The target is the flagellar protein FliT from a Rhodospirillales bacterium.

Target sequence: MLTDLYAQLTRLHGDLQKLVAAPCRDDDAAQLFARIAAIERKIVTFPPETIDDAIIKLQMLRMEAGGDLPDWQRQMLGQVVSVLKREAGSRQPAAT

Starting nanobody, numbered sequentially along the chain: QVQLQESGGGLVQAGGSLRLSCAASGRTAIIYKTGWFRQAPGKEREFVAAIRRYGDRTNYADSVKGRFTISRDNAKNTVYLQMNSLKPEDTAVYYCAAAVSLLNGGGYDYWGQGTQVTVSS

Modelled complex:
């Protein structure tokens, strides 16, 4: 469940990056943000059941609040997320 | 492109209040989050508060919780910072910033020129 939602969110973030790289209509940007917000609400409300789910929640916190942290806190958070991703991949190398 | 213009700074007595405004222009629909930062002389710039353009989430630095309130009016493309119970330590240049990229660790991509807030005892 959370893995599928996070894959959708990642795709929408990519679509947004493409949209903002060139002139676009305001309605197109607003539609993408609305879809992103809807998926984010689902990810926020669903409790994590696996280590991969927990990593997804940490990554969302990092993406949302990382710029609000002092540089040293943001660096530490990134280090933690990177290690957890590596350890989860070592146990389940077929993960997405 | 996004342009940000702060206003509402000035000189105020300790215990007083000010309201800062951040007006956005250009491609404002791509803004996902707006934040306020401040920098006092000789110090590093620090986070004050942030609000999502879509949704209800806000975030505050511990030093301003209960005293400052961030809000938005999307129809006017404006974000406000209501600053109450001001202290001399709140003296700083206040910067408005906008985030449009979610993949760079929540960083802010566009910055205003800043507005001076001076709180005298």
């Amino acid at each position: 469940m959370l893995t599928d939602l996070y894959a959708q969110l990642t795709r929408l973030h990519g679509d947004l990056q493409k949209l903002v790289a060139a002139p676009c209509r305001d309605d197109d940007a607003a539609q993408l943000f609305a879809r992103i917000a809807a998926i984010e609400r689902k990810i926020v409300t669903f409790p994590p059941e696996t280590i991969d789910d927990a990593i997804i929640k940490l990554q969302m916190l990092r993406m949302e609040a990382g710029g609000d942290l002092p540089d040293w806190q943001r660096q530490m958070l990134g280090q933690v997320v990177s290690v957890l991703k590596r350890e989860a991949g070592s146990r389940q190398p077929a993960a997405t | 492109q996004v342009q940000l213009q702060e206003s509402g700074g000035g000189l105020v007595q300790a215990g007083g209040s000010l309201r800062l405004s951040c007006a956005a222009s250009g491609r404002t629909a791509i803004i996902y989050k707006t934040g306020w930062f401040r920098q006092a002389p000789g110090k590093e710039r620090e986070f004050v508060a942030a609000i999502r353009r879509y949704g209800d989430r806000t975030n505050y630095a511990d030093s301003v919780k209960g005293r400052f309130t961030i809000s938005r009016d999307n129809a006017k493309n404006t974000v406000y910072l209501q600053m109450n119970s001001l202290k001399p330590e709140d003296t700083a240049v206040y910067y408005c910033a906008a985030a449009v990229s979610l993949l760079n660790g929540g960083g802010y991509d566009y910055w205003g020129q800043g507005t001076q807030v001076t709180v005298s005892s």

Every structure and binding outcome here is computed rather than measured.

## Variant 1: Ile31 and Leu102

The binder's Ile31 changes to Leu, and Leu102 to Val. Ile31, in CDR1, grazes the target's Phe33, while Leu102, in CDR3, rests against its His13 and Ile36. In the computational screen, the pair is predicted to leave binding about the same, so the parent sequence stays.

Leu31 makes the same glancing contact. The shorter Val102 keeps His13 but loses Ile36, and the binder's Tyr108 slips off the target's Gly67. Neither lost contact appears essential.

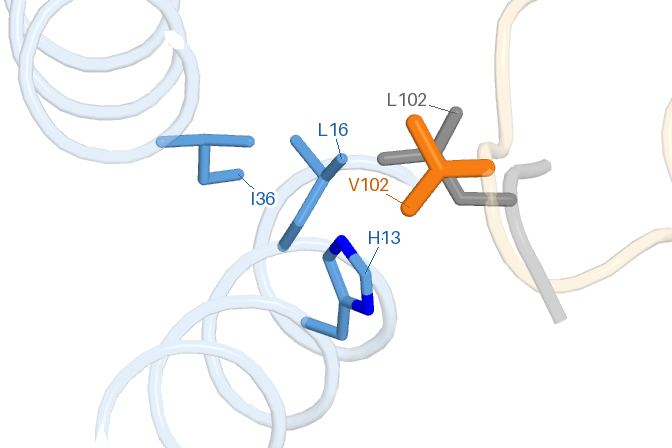
Leu102 to Val near the target's His13, Leu16 and Ile36, with the old side chain in gray, the new one in orange and target residues in blue. Dashes in these pictures mark polar contacts in a single prediction; the discussion ignores those that don't recur across predictions.

## Variant 2: Tyr32 and Tyr54

Next come Tyr32 to Arg in CDR1 and Tyr54 to Phe in CDR2. Both tyrosines lie against the target's Phe33. For predicted binding, this is neither a gain nor a loss relative to the parent sequence.

Both replacements still reach Phe33, which may be content with either a ring or arginine's long hydrocarbon stem. Elsewhere, the binder's Arg57 loses its salt bridge to Glu40, and Leu103 leaves His13. The edits are dropped.

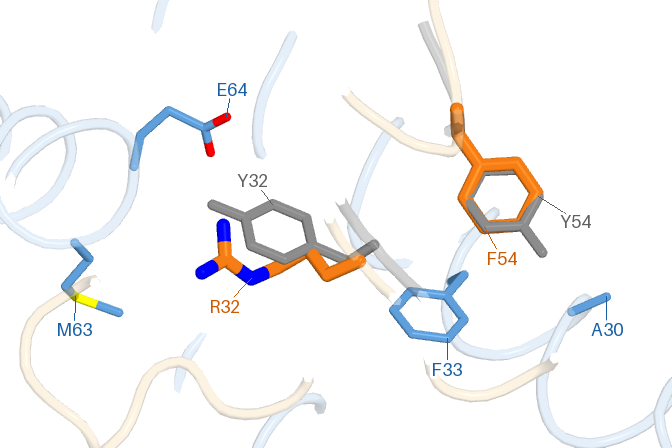
Tyr54 to Phe and Tyr32 to Arg, with the target's Ala30, Phe33, Met63 and Glu64.

## Variant 3: Ala29 and Ala50

This variant takes Ala29 to Glu in CDR1 and Ala50 to Leu in CDR2. Ala29 sits against the target's Asp26, and Ala50 just brushes its Asp68. Introducing the pair sharply decreases predicted affinity, and it is discarded.

No reliable binding arrangement emerges, so there are no new contacts to read. Glu29 could repel Asp26, or Leu50 could crowd the area around Asp68, but the two possibilities cannot be separated here.

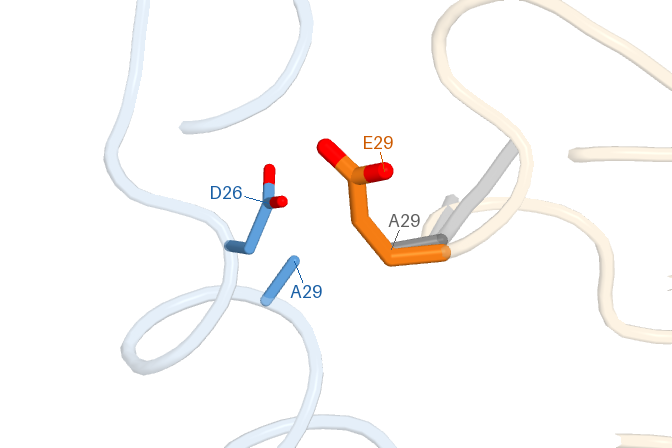
Ala29 to Glu, with the target's Asp26 and Ala29.

## Variant 4: Arg57

The edit is Arg57 to Leu, in CDR2, where the arginine forms salt bridges with the target's Glu40 and Glu64. The screen predicts essentially unchanged binding, and the parent sequence is kept.

Leu57 finds no lasting partner, but the binder's Tyr32 picks up Ile36 and a hydrogen bond to Glu40, and Leu102 reaches Met63. These gains may offset the loss, or Arg57 may be redundant, since the binder's Arg52 pairs with the same glutamates.

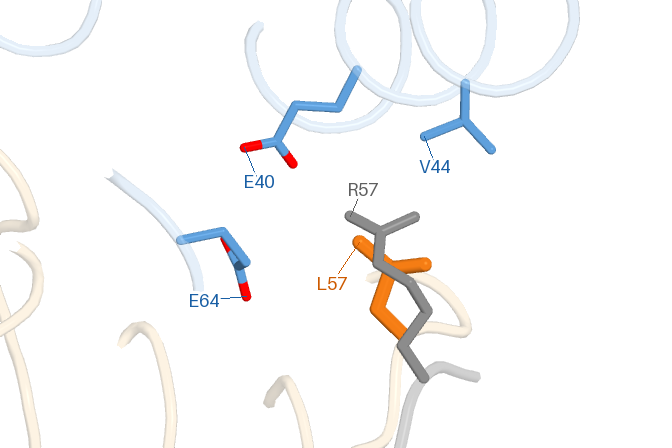
Arg57 to Leu, with the target's Glu40, Val44 and Glu64.

## Variant 5: Ile30 and Arg52

Here the edits are Ile30 to Ser in CDR1 and Arg52 to Lys in CDR2. Ile30 touches the target's Val20, and Arg52 pairs with its Glu40 and Glu64. In terms of modelled binding, the variant is level with the parent sequence and does not replace it.

Ser30 still meets Val20, suggesting that this contact needs little bulk. Lys52 retains the positive charge and the salt bridges, and also leans against Glu64.

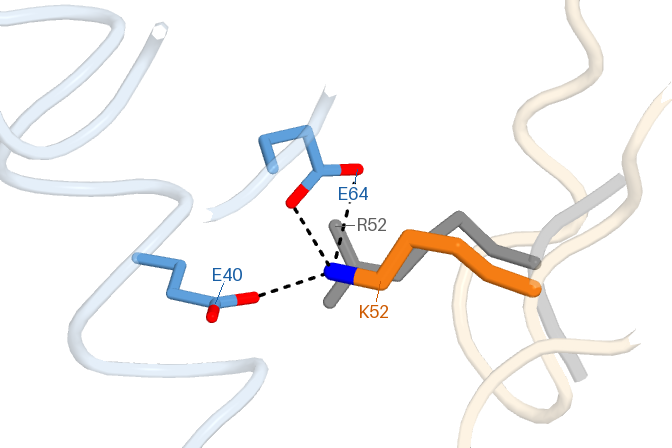
Arg52 to Lys, with the target's Glu40 and Glu64.

## Variant 6: Ala50 and Leu103

Ala50 to Leu is now combined with Leu103 to Gly. Ala50 lies at the edge of the target's Asp68, while Leu103, in CDR3, covers its His13 and Gln17. Introducing these edits lowers predicted affinity, so neither is kept.

Again the complex cannot be modelled with confidence. Leu50 is common to both such cases, which casts suspicion on bulk there. However, glycine also removes a hydrophobic contact and may loosen the loop, so either edit could be responsible.

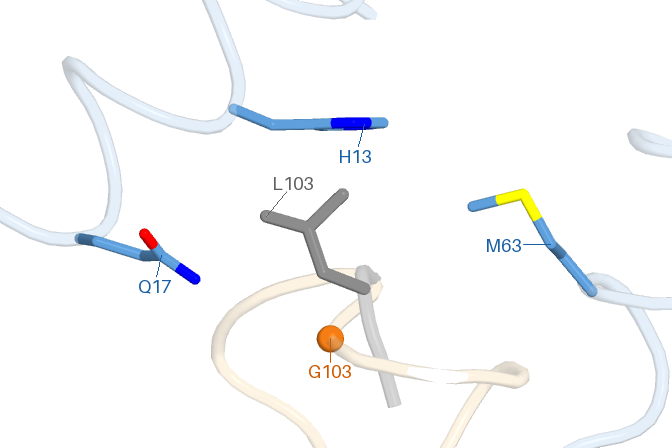
Leu103 to Gly, with the target's His13, Gln17 and Met63.

## Variant 7: Ile30 and Ala99

This time Ile30 to Ser comes with Ala99 to Ile. Ile30 contacts the target's Val20, while Ala99, at the base of CDR3, has no consistent contact with the target. The screen predicts stronger binding, and this variant becomes the parent sequence.

Ser30 keeps Val20, and Ile99 stays clear of the target. The changes lie elsewhere: the binder's Tyr32 gains His13, Ser101 hydrogen-bonds to Gln17 and Leu102 reaches Met63. Meanwhile Arg57 releases Glu64, and Gly106 loses its backbone bond to Met63.

Ser30 brought no evident gain in variant 5, so Ile99 may be reshaping the loop from behind, though it is not tested alone.

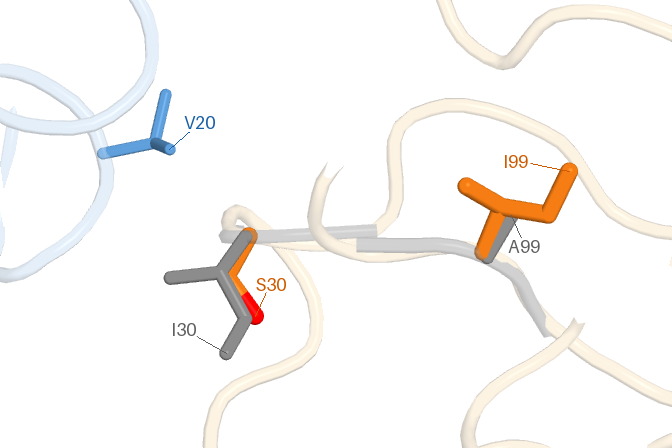
Ile30 to Ser and Ala99 to Ile, with the target's Val20 and the old binder overlaid on the new pose.

## Variant 8: Ser30 and Asn59

The edits are Ser30 to Val and, in CDR2, Asn59 to Tyr. Ser30 touches the target's Val20, and Asn59 hydrogen-bonds to its Asp68. Predicted binding is neither ahead of nor behind the parent sequence, which stays.

Val30 holds the same contact. The longer Tyr59 switches to Glu64, lying against it and donating a hydrogen bond, and the binder's Tyr32 also bonds to Glu64. Swapping one acidic partner for another looks like an even trade.

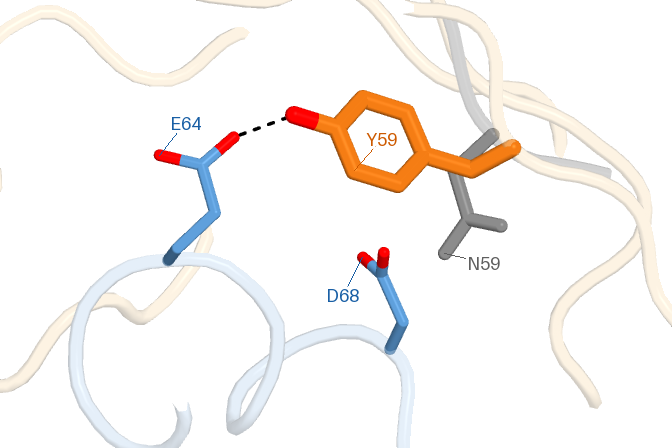
Asn59 to Tyr, with the target's Glu64 and Asp68.

## Variant 9: Ala29 and Val100

This variant takes Ala29 to Phe and Val100 to Arg. Ala29 now only skims the target's Val20, and Val100, in CDR3, has no settled partner. Introducing them leaves predicted affinity about where it was, and they are set aside.

Phe29 spreads across the target's Val20, Pro23 and Cys24, while Arg100 remains unengaged. The added contact brings no net benefit, perhaps because it lies at the rim of the interface.

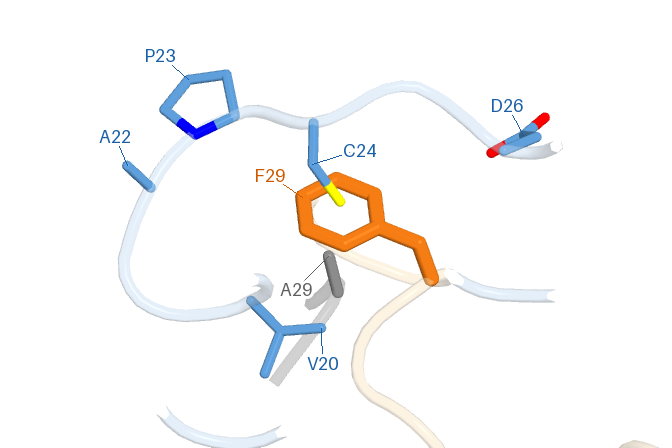
Ala29 to Phe, with the target's Val20, Ala22, Pro23, Cys24 and Asp26.

## Variant 10: Gly55

Gly55 to Thr adds a side chain at a CDR2 position with no regular target contact. Binding is predicted to stay much the same, so the glycine remains.

Thr55 grazes the target's Ala37, and the binder's Tyr32 trades its His13 contact for a hydrogen bond to Glu64. There seems to be room for a small side chain here, but little for it to grip.

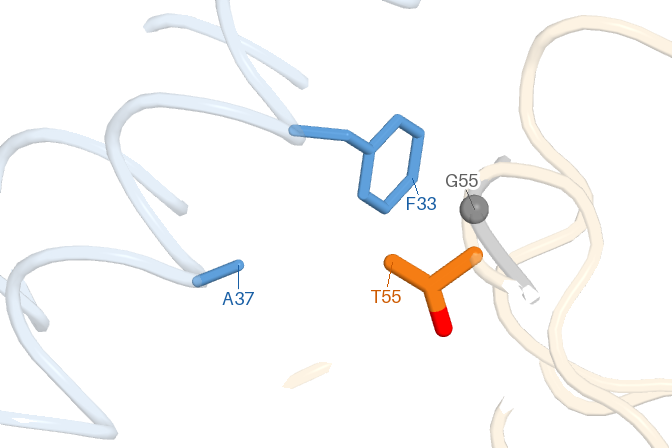
Gly55 to Thr, with the target's Phe33 and Ala37.

## Variant 11: Arg52

Arg52 to Tyr replaces the CDR2 residue that forms salt bridges with the target's Glu40 and Glu64. For modelled binding, it is a draw with the parent sequence, and the edit is not carried forward.

Tyr52 hydrogen-bonds to both the side chain and the backbone of Glu64, and the binder's Tyr32 bonds to that glutamate too. Since Arg, Lys and Tyr all serve at position 52, a long hydrogen-bond donor may matter more than charge.

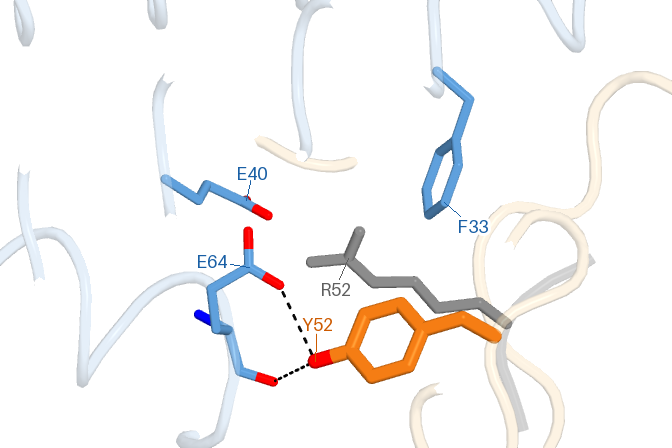
Arg52 to Tyr, with the target's Phe33, Glu40 and Glu64.

## Variant 12: Lys33 and Tyr108

The edits are Lys33 to Met in CDR1 and Tyr108 to Phe in CDR3. Lys33 forms a salt bridge with the target's Asp68 and a hydrogen bond to the Glu64 backbone. Tyr108 rests on Gly67 and hydrogen-bonds to Asp68. Introducing both greatly reduces predicted affinity, and the parent sequence stands.

The binder docks differently, with Met33 against the target's Phe33 and Phe108 against Ala30 and Phe33. Each edit roughly preserves size but removes a polar group serving Asp68. That network probably helps orient the binder, although the individual contributions are unknown.

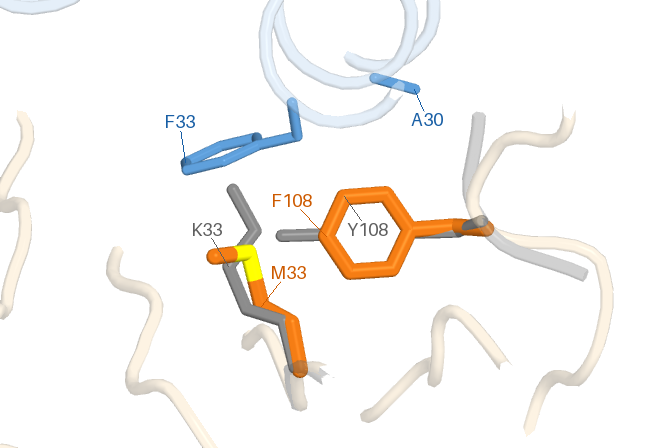
Tyr108 to Phe and Lys33 to Met, with the target's Ala30 and Phe33 and the old binder overlaid on the new pose.

## Variant 13: Arg27

Arg27 to Thr shortens a CDR1 residue that hydrogen-bonds to the backbone of the target's Ala21. The screen predicts no real change in binding, so the arginine stays.

Thr27 makes no stable contact, while the binder's Tyr32 gains a hydrogen bond to Glu64. The lost bond may be worth little, as is common for flexible side chains that water can satisfy equally well.

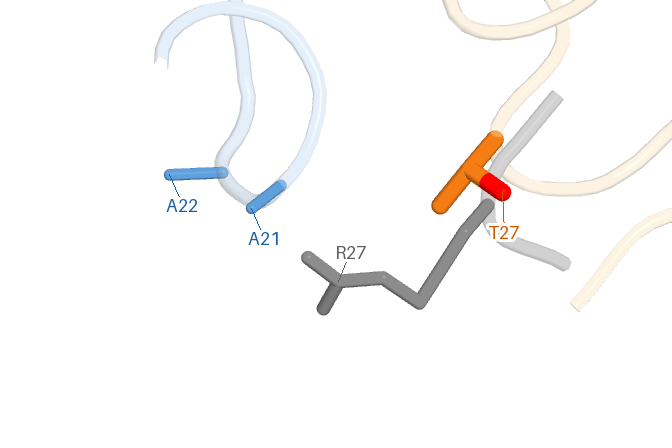
Arg27 to Thr, with the target's Ala21 and Ala22.

## Variant 14: Ser30 and Leu102

Next are Ser30 to Arg and Leu102 to Pro. Ser30 meets the target's Val20, and Leu102 lies across its His13 and Met63. In terms of predicted binding, this is an improvement over the parent sequence, and both edits are carried forward.

Arg30 keeps Val20, while Pro102 only lightly contacts His13, Gln17 and Met63, and the binder's Ser101 loses its bond to Gln17. The gains appear in CDR2: Arg53 settles against Phe33, Tyr54 hydrogen-bonds to Asp26 and Arg57 regains its salt bridge with Glu64.

Proline may stiffen CDR3 and let the binder seat differently, but Arg30 could also contribute.

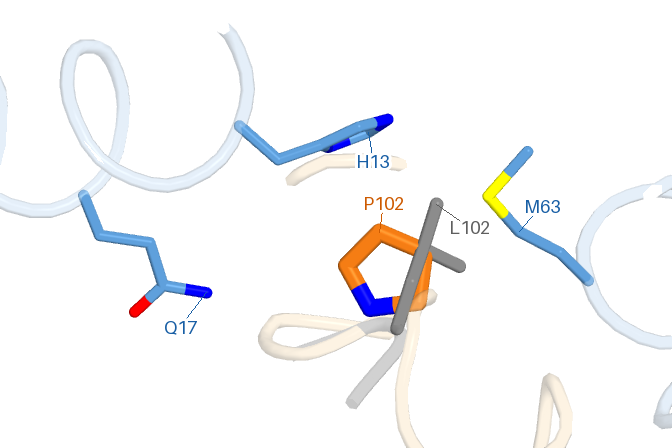
Leu102 to Pro, with the target's His13, Gln17 and Met63.

## Variant 15: Arg53 and Pro102

This variant takes Arg53 to Leu and Pro102 to Phe. Arg53 lies against the target's Phe33, and Pro102 skims its His13, Gln17 and Met63. Introducing the pair causes a large drop in predicted affinity, and it is discarded.

Phe102 reaches Leu9, His13 and Met63, but Leu53 loses touch with the target. The binder's Tyr32 also leaves Leu16, and Tyr54 leaves the target's Asp26 and Ala29. The large ring may prop the interface open, or the loss of Arg53 may unsettle CDR2.

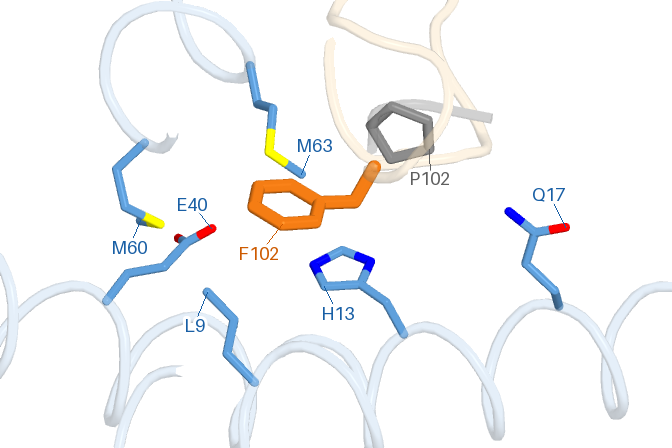
Pro102 to Phe, with the target's Leu9, His13, Gln17, Glu40, Met60 and Met63.

## Variant 16: Leu103

Leu103 to Gly now appears alone, at a position that contacts the target's His13 and Met63. It is predicted to weaken binding, so the leucine is retained.

Gly103 keeps only a faint contact with Met63, and the binder's Arg53 comes off Phe33. The leucine probably supplies useful hydrophobic cover and steadies the loop. Its removal may also explain part of variant 6.

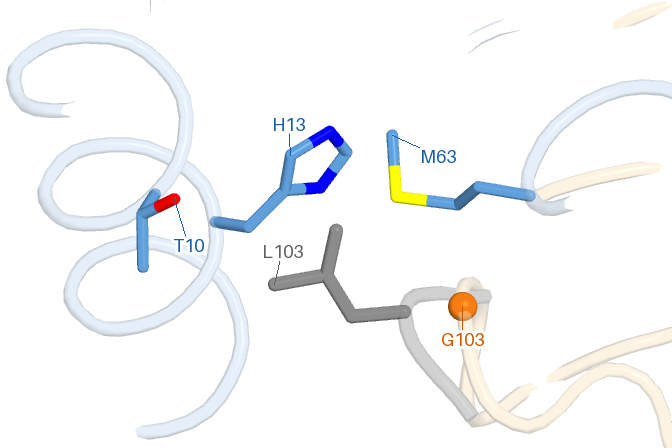
Leu103 to Gly, with the target's Thr10, His13 and Met63.

## Variant 17: Gly105

The edit is Gly105 to Asp in CDR3, where the glycine backbone hydrogen-bonds to the target's Arg74. For predicted binding, it is a step up from the parent sequence, and it is kept.

Asp105 forms a salt bridge with Arg74 and lies against the target's Arg62, so the gain plausibly comes from placing an acid beside these positive charges. The rest of the loop also draws in: Pro102 sits more firmly on His13 and Met63, and the Leu103 backbone hydrogen-bonds to Gln59.

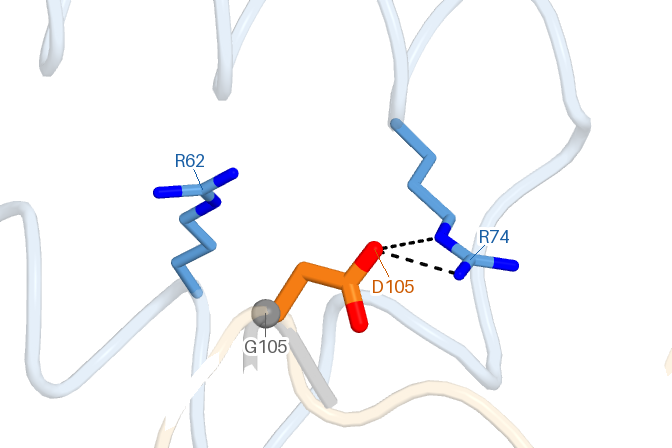
Gly105 to Asp, with the target's Arg62 and Arg74.

## What the target wants

Variant 17 is the best design overall, with a confidently modelled interface and far stronger predicted binding than the start. It carries Ile30 to Arg, Ala99 to Ile, Leu102 to Pro and Gly105 to Asp.

Final sequence: QVQLQESGGGLVQAGGSLRLSCAASGRTARIYKTGWFRQAPGKEREFVAAIRRYGDRTNYADSVKGRFTISRDNAKNTVYLQMNSLKPEDTAVYYCAAIVSPLNDGGYDYWGQGTQVTVSS

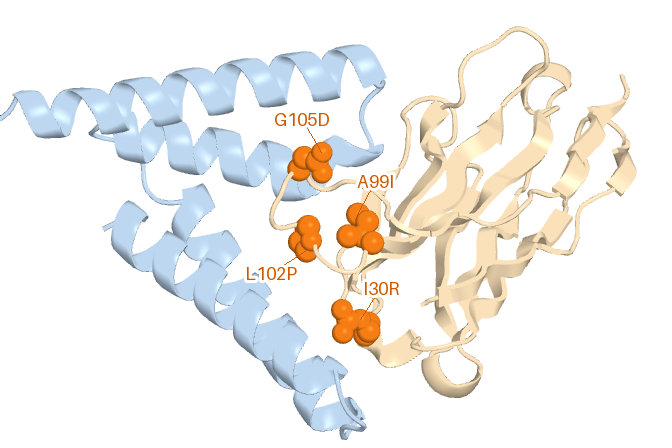
The final complex, with the target in pale blue, the binder in pale orange and side chains that differ from the start as orange spheres.

The predictions favor a binder that matches each patch of this helical surface. Around the target's Asp68, they favor keeping the donors Lys33 and Tyr108. Beside its Arg62 and Arg74, they favor Asp at binder position 105. Its His13 and Met63 suit a hydrophobic Leu103 next to a compact residue at 102, with Pro102 and a supporting Ile99 each arriving as part of a favorable pair.

The binder's Tyr32, Arg53 and Tyr54 cover the target's Phe33, and donors at 52 and 57 face Glu40 and Glu64, though either arginine can be replaced on its own. Binder positions 27, 30, 55 and 59 also appear tolerant.

The predictions argue against Gly at 103 and against removing the polar groups of Lys33 and Tyr108 together. Leu50, Glu29, and Phe102 with Leu53 also warrant caution, although none of those edits is tested alone.